# Fitting a minibinder to a heme NO-binding domain

The site on this bacterial heme NO-binding domain-containing protein mixes greasy side chains with charged and polar ones. Any partner has to displace water from both kinds and offer something in return. Our 70-residue minibinder starts without a reliable predicted placement. All structures and outcomes here come from comparing computed interfaces, and none is measured.

Target sequence: MKGLIFNLLEEFLTARCGEKEYELILADCQLITAEPSLMVGPGSYPDQDFTAIVASAANRLSLSPGELLREVGRALIPLLASRYPQFFSPSKHPREFFSTLNFIHHLEVKKLYKDAELPRFHCENKTDGSLLVSYLSSRGLCHLFSGLIDGVADHYQTPLSQRQLACLGDGQPECLFEISFDDSA

Starting binder: PPPPDMSTEEFLERLRETLDALREELPDLSDEAVAGLFALYFFFVYLPSPDALSEEQVDAALDFFGRRRR

Modelled complex:
């Protein structure tokens, strides 16, 4: 897992519970990485270290790991919007935002990958007005992505509800979300 | 996603080609807005995915978007 995501997790936990509590969270972990405070954004670090930090933090905050990851994902959006407002300014609504990501993803797959197979991301509008979003990831990262969806809704001040659907017949780790918007277009 | 064994030069060429294609498909947006949207795509698709990019590819992408954590 990339050091950037560890750095964001540290920033979230420090803001959520303070620097001293973050140090206690790390002290409860059996990390493979000797000096986690020295993790660099481009670096690669064991997934087991990420899972350990999340589990320790969740336990200390009386949350499940999934609930914590969803909070992390939700908090990442305002951090990104504060640092990089240009990421969000082209869109005015979460539907437009995710449709733009879907367009970029399929353009990348079509133009850049000769042997592209299954998309890691897909988004489509259903006839009932809901948005169907799929993301190929482990179950732990599904909760992080669910949080990112919540944060996008917060950014555009557009309430939404989401329901994680079972993926039928696939057998692969896939996150499938049905998103309903409360506003009328 | 690109394979981890793709050369850095080939990876950067693919990033540039995607950015150019996005500018053609989104002519009403400024070059900065299009570049911002493309960088955001990396945050949503590549960073949460395990081992999707090599360390060299991540570093090259951060330089390409003009963003460094240090």

Each candidate makes substitutions in the incumbent, the best binder so far, and is compared with it.

## The outer helices and loops

Are R14N, R68K and R69H together expected to raise or lower affinity? Neither. Position 14 lies in the binder's first helix and the other two near its C-terminus. Neither design settles convincingly on the target, so there are no contacts to interpret, and the incumbent stays.

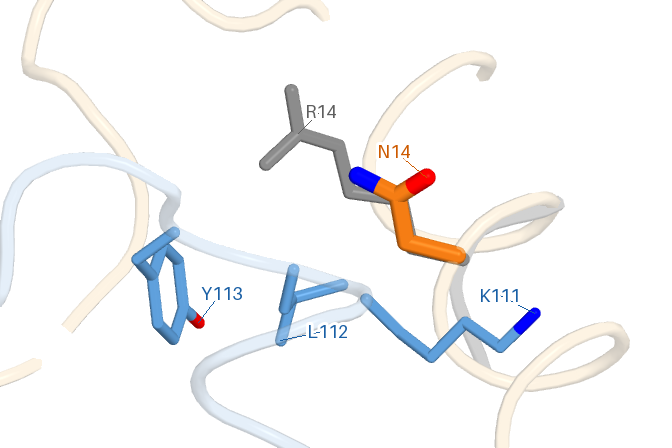
R14N near target K111, L112 and Y113, with the old side chain gray, the new one orange and target residues blue. These views use one predicted model apiece and draw its polar contacts as dashes; the text counts only contacts that most of the models share.

Do E55G and D59E, in the third helix, impair binding? No, predicted binding stays about level. The candidate does find a placement, with G55 grazing target K2 and P42 and E59 resting against P42, but it does not displace the incumbent.

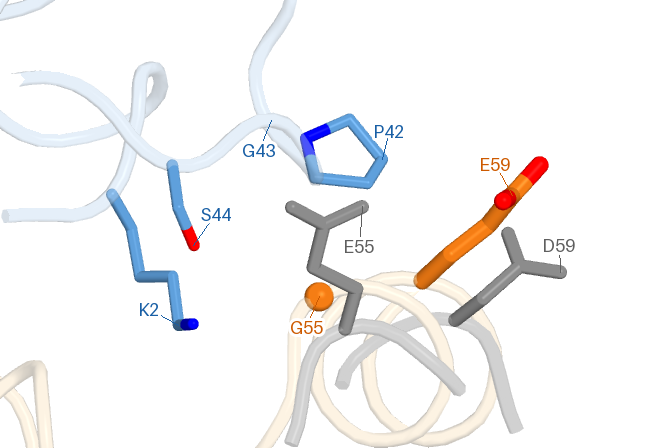
E55G and D59E with target K2, P42, G43 and S44.

What should we expect from L29M, F38Y and L53V? No real effect on predicted binding. These modest changes to two loops and the central helix leave the placement uncertain, so they say little about the individual side chains and are set aside.

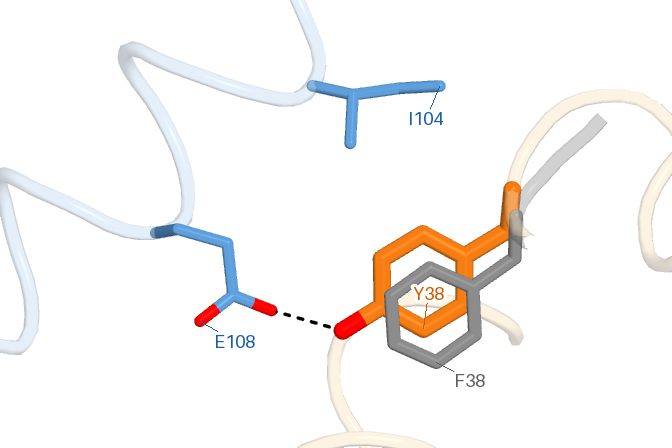
F38Y with target I104 and E108.

If we introduce E55D and V58H in the third helix, should the binder improve? Yes, improvement is expected, and this becomes the incumbent. The binder now has a defined placement. D55 forms a salt bridge and a backbone hydrogen bond with target K2 and a hydrogen bond with target S44, while H58 leans against K2. A short acid beside a lysine is a plausible anchor, though the two substitutions share the credit.

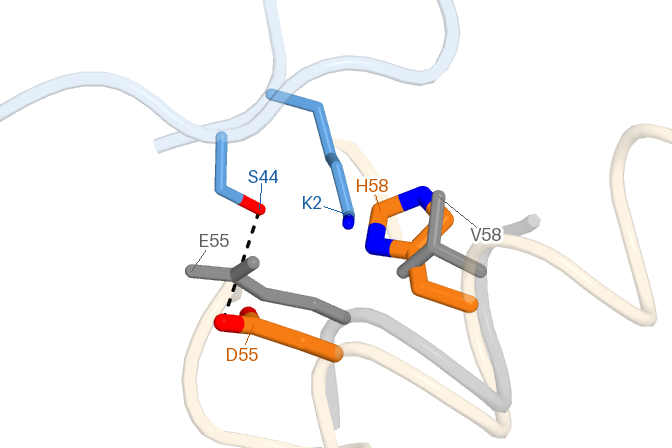
E55D and V58H with target K2 and S44, the old binder laid onto the new pose.

## The central helix and its neighbours

Do E17Q, L22M and Y41L make the binder hold better? No, it is predicted to bind worse, and its placement becomes uncertain again. In the incumbent's first helix, E17 touches target K111 and L22 meets target F103, I104 and L107. Binder Y41 lies against target L101 and I104 and hydrogen bonds to H105 and E108. Leucine cannot make those side-chain bonds, which may explain part of the decline.

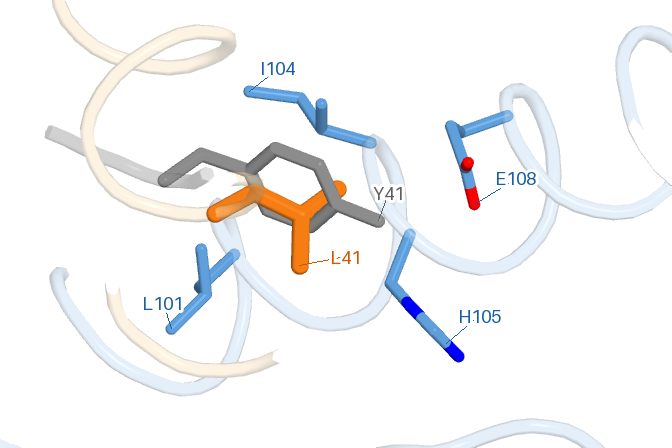
Y41L with target L101, I104, H105 and E108.

Are F43L and R70T expected to strengthen or weaken binding? Neither, so the incumbent remains. Binder F43 rests against target L80, whereas leucine only brushes L80 and L4. Position 70 has no lasting contact either way. A smaller hydrophobic side chain seems tolerable at 43.

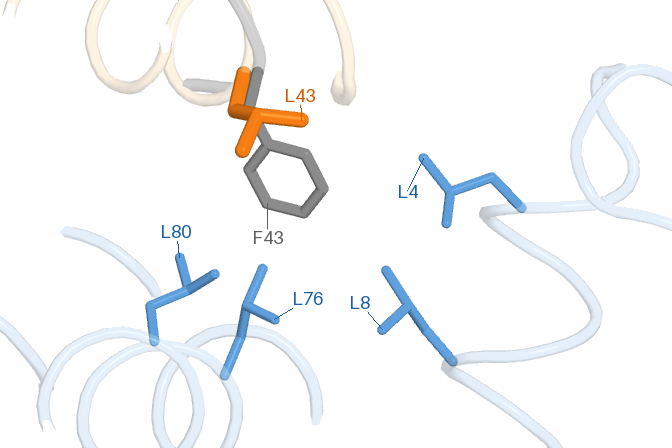
F43L with target L4, L8, L76 and L80.

Do F43P and F44L impair binding? Yes, predicted binding falls sharply and no dependable placement survives. Binder F44 had filled a greasy pocket lined by target I77, F97, F98, L101, F145, L148 and V152. Leucine probably fills it less well, while proline at 43 removes a backbone hydrogen bond donor and may distort the helix. Either could be responsible.

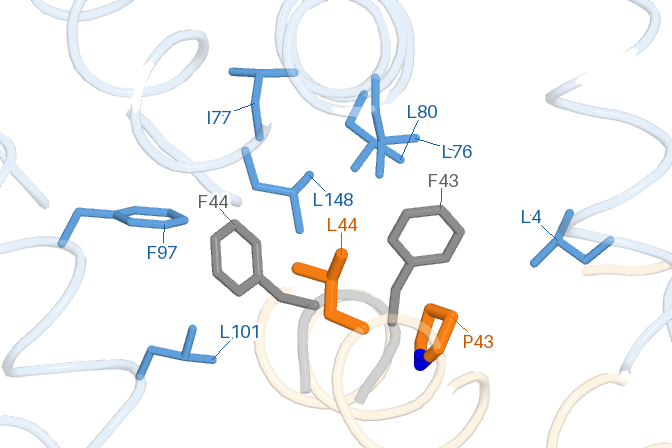
F43P and F44L with target L4, L76, I77, L80, F97, L101 and L148.

What is the expected effect of D28G, L40A and S49D? Stronger predicted binding, and all three are carried forward. In the loop after the central helix, S49 had hydrogen bonds to target Y135 and L136, and D49 instead forms a salt bridge with target R120. L40 touched target F87, F88 and F97, of which alanine keeps only F87. Loop position 28 makes no lasting contact. The charge pair may help, or alanine may relieve crowding, but the effects cannot be separated.

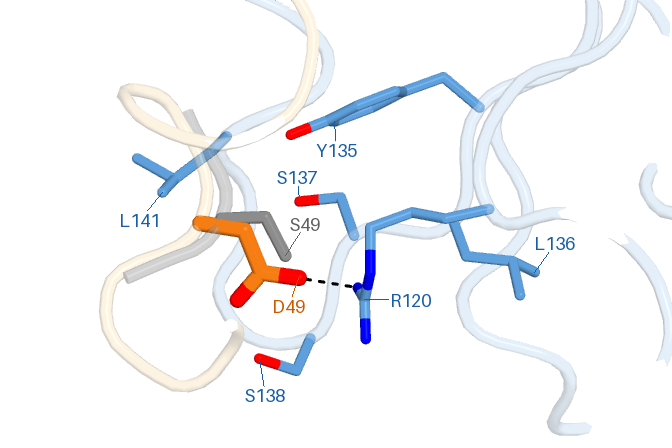
S49D with target R120, Y135, L136, S137, S138 and L141.

## The rim around target E108 and K111

With P2R and A21D, should the binder improve? Yes, a gain is predicted, making this the incumbent. In the first helix, A21 touched target L107, while D21 forms a salt bridge with target K111. Binder P2 only grazed target Y113, and R2 makes a backbone hydrogen bond to it. Binder P4 and M6 also settle against target L112, so the benefit may be spread along this edge.

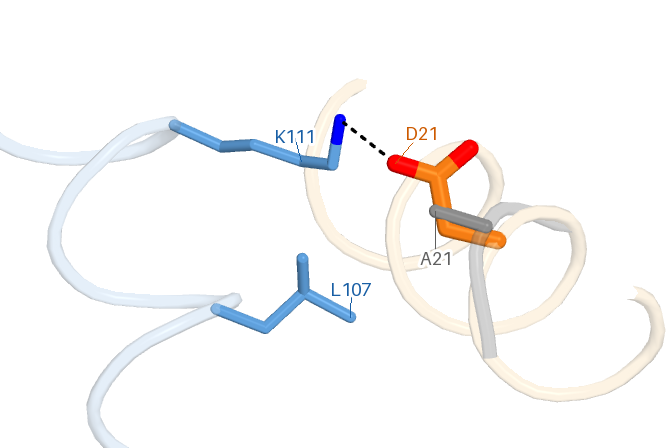
A21D with target L107 and K111.

Does F38Y alone make the binder hold better? Yes, predicted binding rises, and the substitution is kept. The ring still lies against target I104, and the tyrosine now touches and hydrogen bonds to target E108. The added hydroxyl is the likely reason. The same change showed no benefit earlier, alongside two others, perhaps because that binder had no settled position from which to use it.

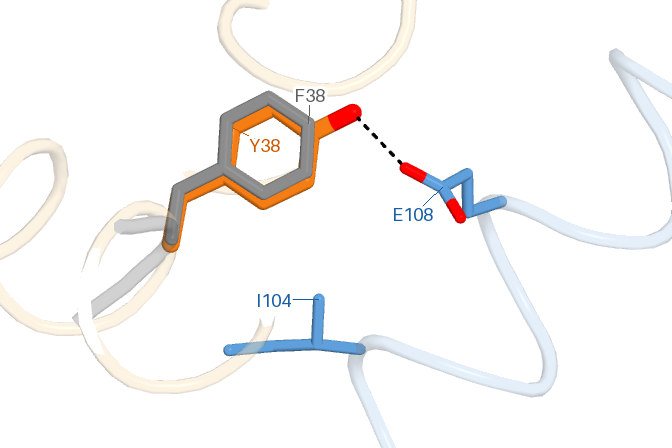
F38Y with target I104 and E108.

Are F42H and R69M expected to enhance or reduce affinity? Enhance it, and both join the incumbent. Binder F42 had no lasting target contact, but histidine hydrogen bonds to target E108, giving that acid another polar partner. Near the C-terminus, R69 touched target Y84 alone, whereas methionine also reaches Q86 and F87 and makes a backbone hydrogen bond to Q86. Both could contribute, even as binder R2 and R14 lose hydrogen bonds elsewhere.

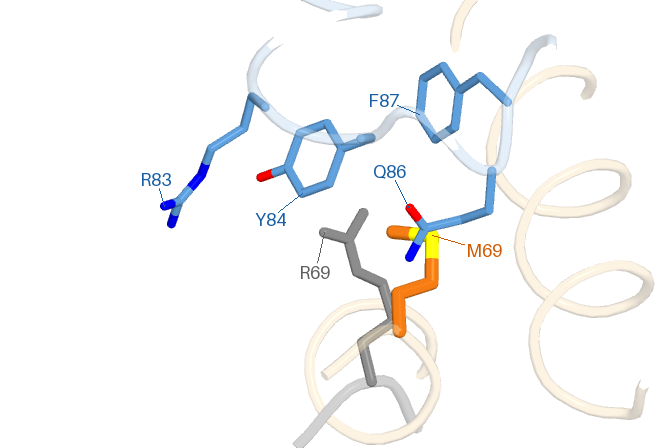
R69M with target R83, Y84, Q86 and F87.

## Along the helices and the connecting loop

Do L37V, A39F and Y41G, all in the central helix, impair binding? Yes, severely, according to the prediction. V37 keeps leucine's contacts with target P90 and T100 and adds I104, and position 39 still meets target F87. Glycine at 41, however, scarcely reaches target L101 and I104 and loses the hydrogen bonds to H105 and E108. That loss, together with glycine's poor fit in helices, is the likeliest cause, though it is not isolated.

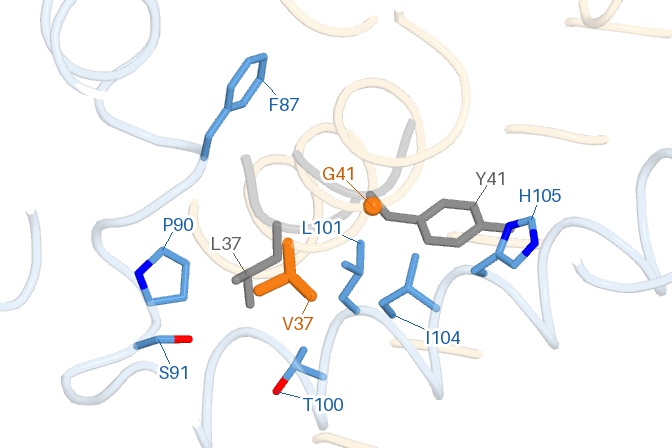
L37V and Y41G with target F87, P90, S91, T100, L101, I104 and H105.

What should we expect from P4M and L47I? Weaker predicted binding, so both are dropped. Isoleucine keeps leucine's contact with target I5. Methionine gives up binder P4's hold on target L112 and Y113, although binder P3 moves in, and binder R2 ends up near the like charge of target R120. The rearranged N-terminal tail may be the problem.

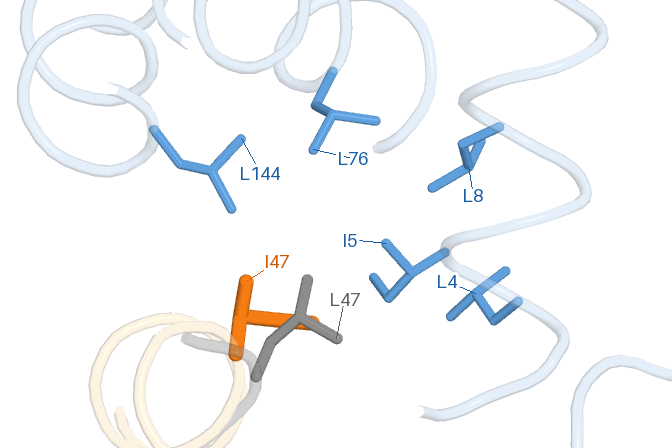
L47I with target L4, I5, L8, L76 and L144.

If we introduce A52K, should the binder improve? No, a decline is expected. This loop alanine touches target P119 and makes a backbone hydrogen bond to target Y113. Lysine keeps the first contact but loses the bond, and binder D51 comes close to another acid, target D47. The longer side chain probably shifts the loop unfavorably.

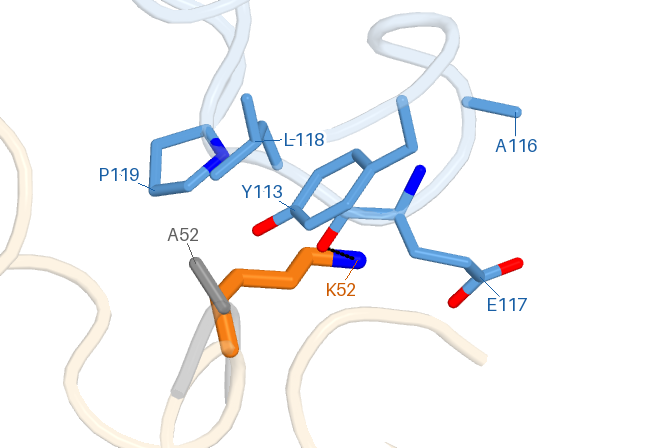
A52K with target Y113, A116, E117, L118 and P119.

Do R14F and L22F, in the first helix, make the binder hold better? No, it is predicted to bind worse. Both rings keep the old contacts, with F14 adding target E108 to K111 and L112, and F22 adding target T100 to F103, I104 and L107. These local gains do not explain the decline. Binder P4 loses target L112 and Y113, so the extra bulk may displace the tail.

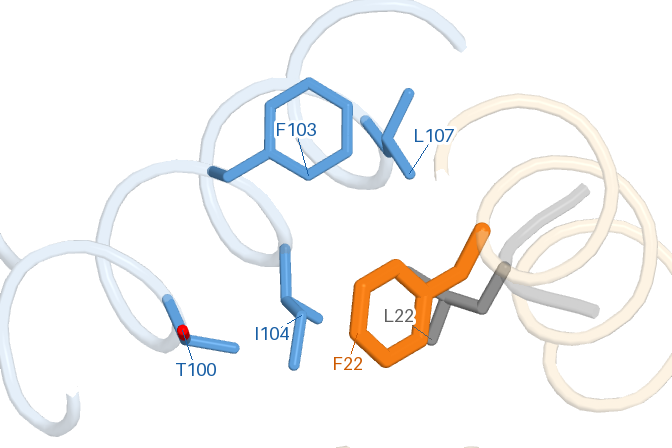
L22F with target T100, F103, I104 and L107.

Are Y41H and D59E expected to raise or lower affinity? Neither, and the incumbent stays. Histidine loses target L101 and the hydrogen bond to E108, but still touches I104, H105 and E108 and bonds to H105. E59 keeps target P42 but loses aspartate's salt bridge to target K2. A polar ring seems to preserve enough at 41, unlike leucine or glycine, although each was tried alongside other changes.

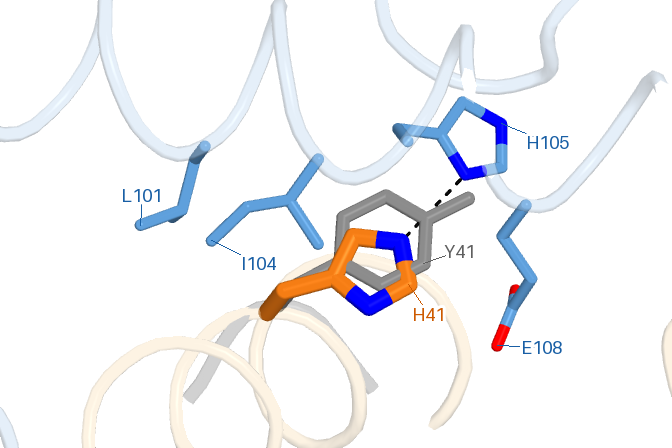
Y41H with target L101, I104, H105 and E108.

## What this target wants

The best design is the incumbent completed by F42H and R69M. It combines them with P2R, A21D, D28G, F38Y, L40A, S49D, E55D and V58H. Its modelled interface is confident, and it is predicted to bind far better than the start.

Final binder: PRPPDMSTEEFLERLRETLDDLREELPGLSDEAVAGLYAAYHFFVYLPDPDALSDEQHDAALDFFGRRMR

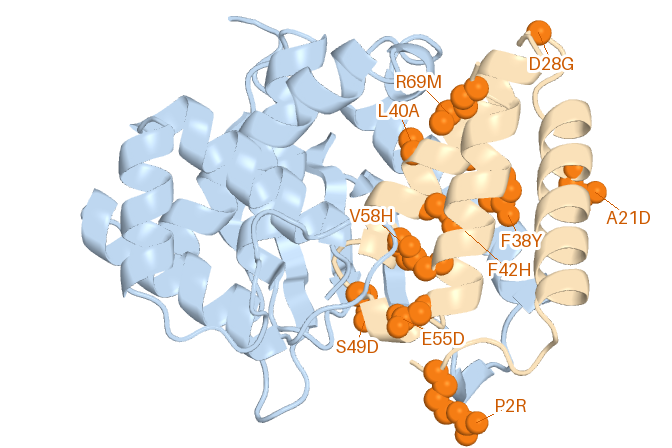
The final complex, with the target pale blue, the binder pale orange and side chains that differ from the start as orange spheres.

The predictions favor a central helix that offers both hydrophobic bulk and hydrogen bonds. Binder position 44 appears to need a large hydrophobic ring for the pocket around target F97, L101 and L148, while 43 accepts phenylalanine or leucine. Polar rings suit 38, 41 and 42, beside target E108 and H105. Tyrosine at 38 is the one gain traced to a single substitution.

Around that core, the favored designs place aspartate at 21 for target K111 and at 55 and 59 for target K2. In the final model, binder D49 bonds to target S138 rather than R120, D51 pairs with target R139, and R2 pairs with target E117. Binder P4 and M69 provide nonpolar contact near the two ends.

The predictions argue against lysine at 52 and, less certainly because other changes came with them, against proline at 43, leucine at 44, leucine or glycine at 41, methionine at 4, and phenylalanines at 14 and 22 together.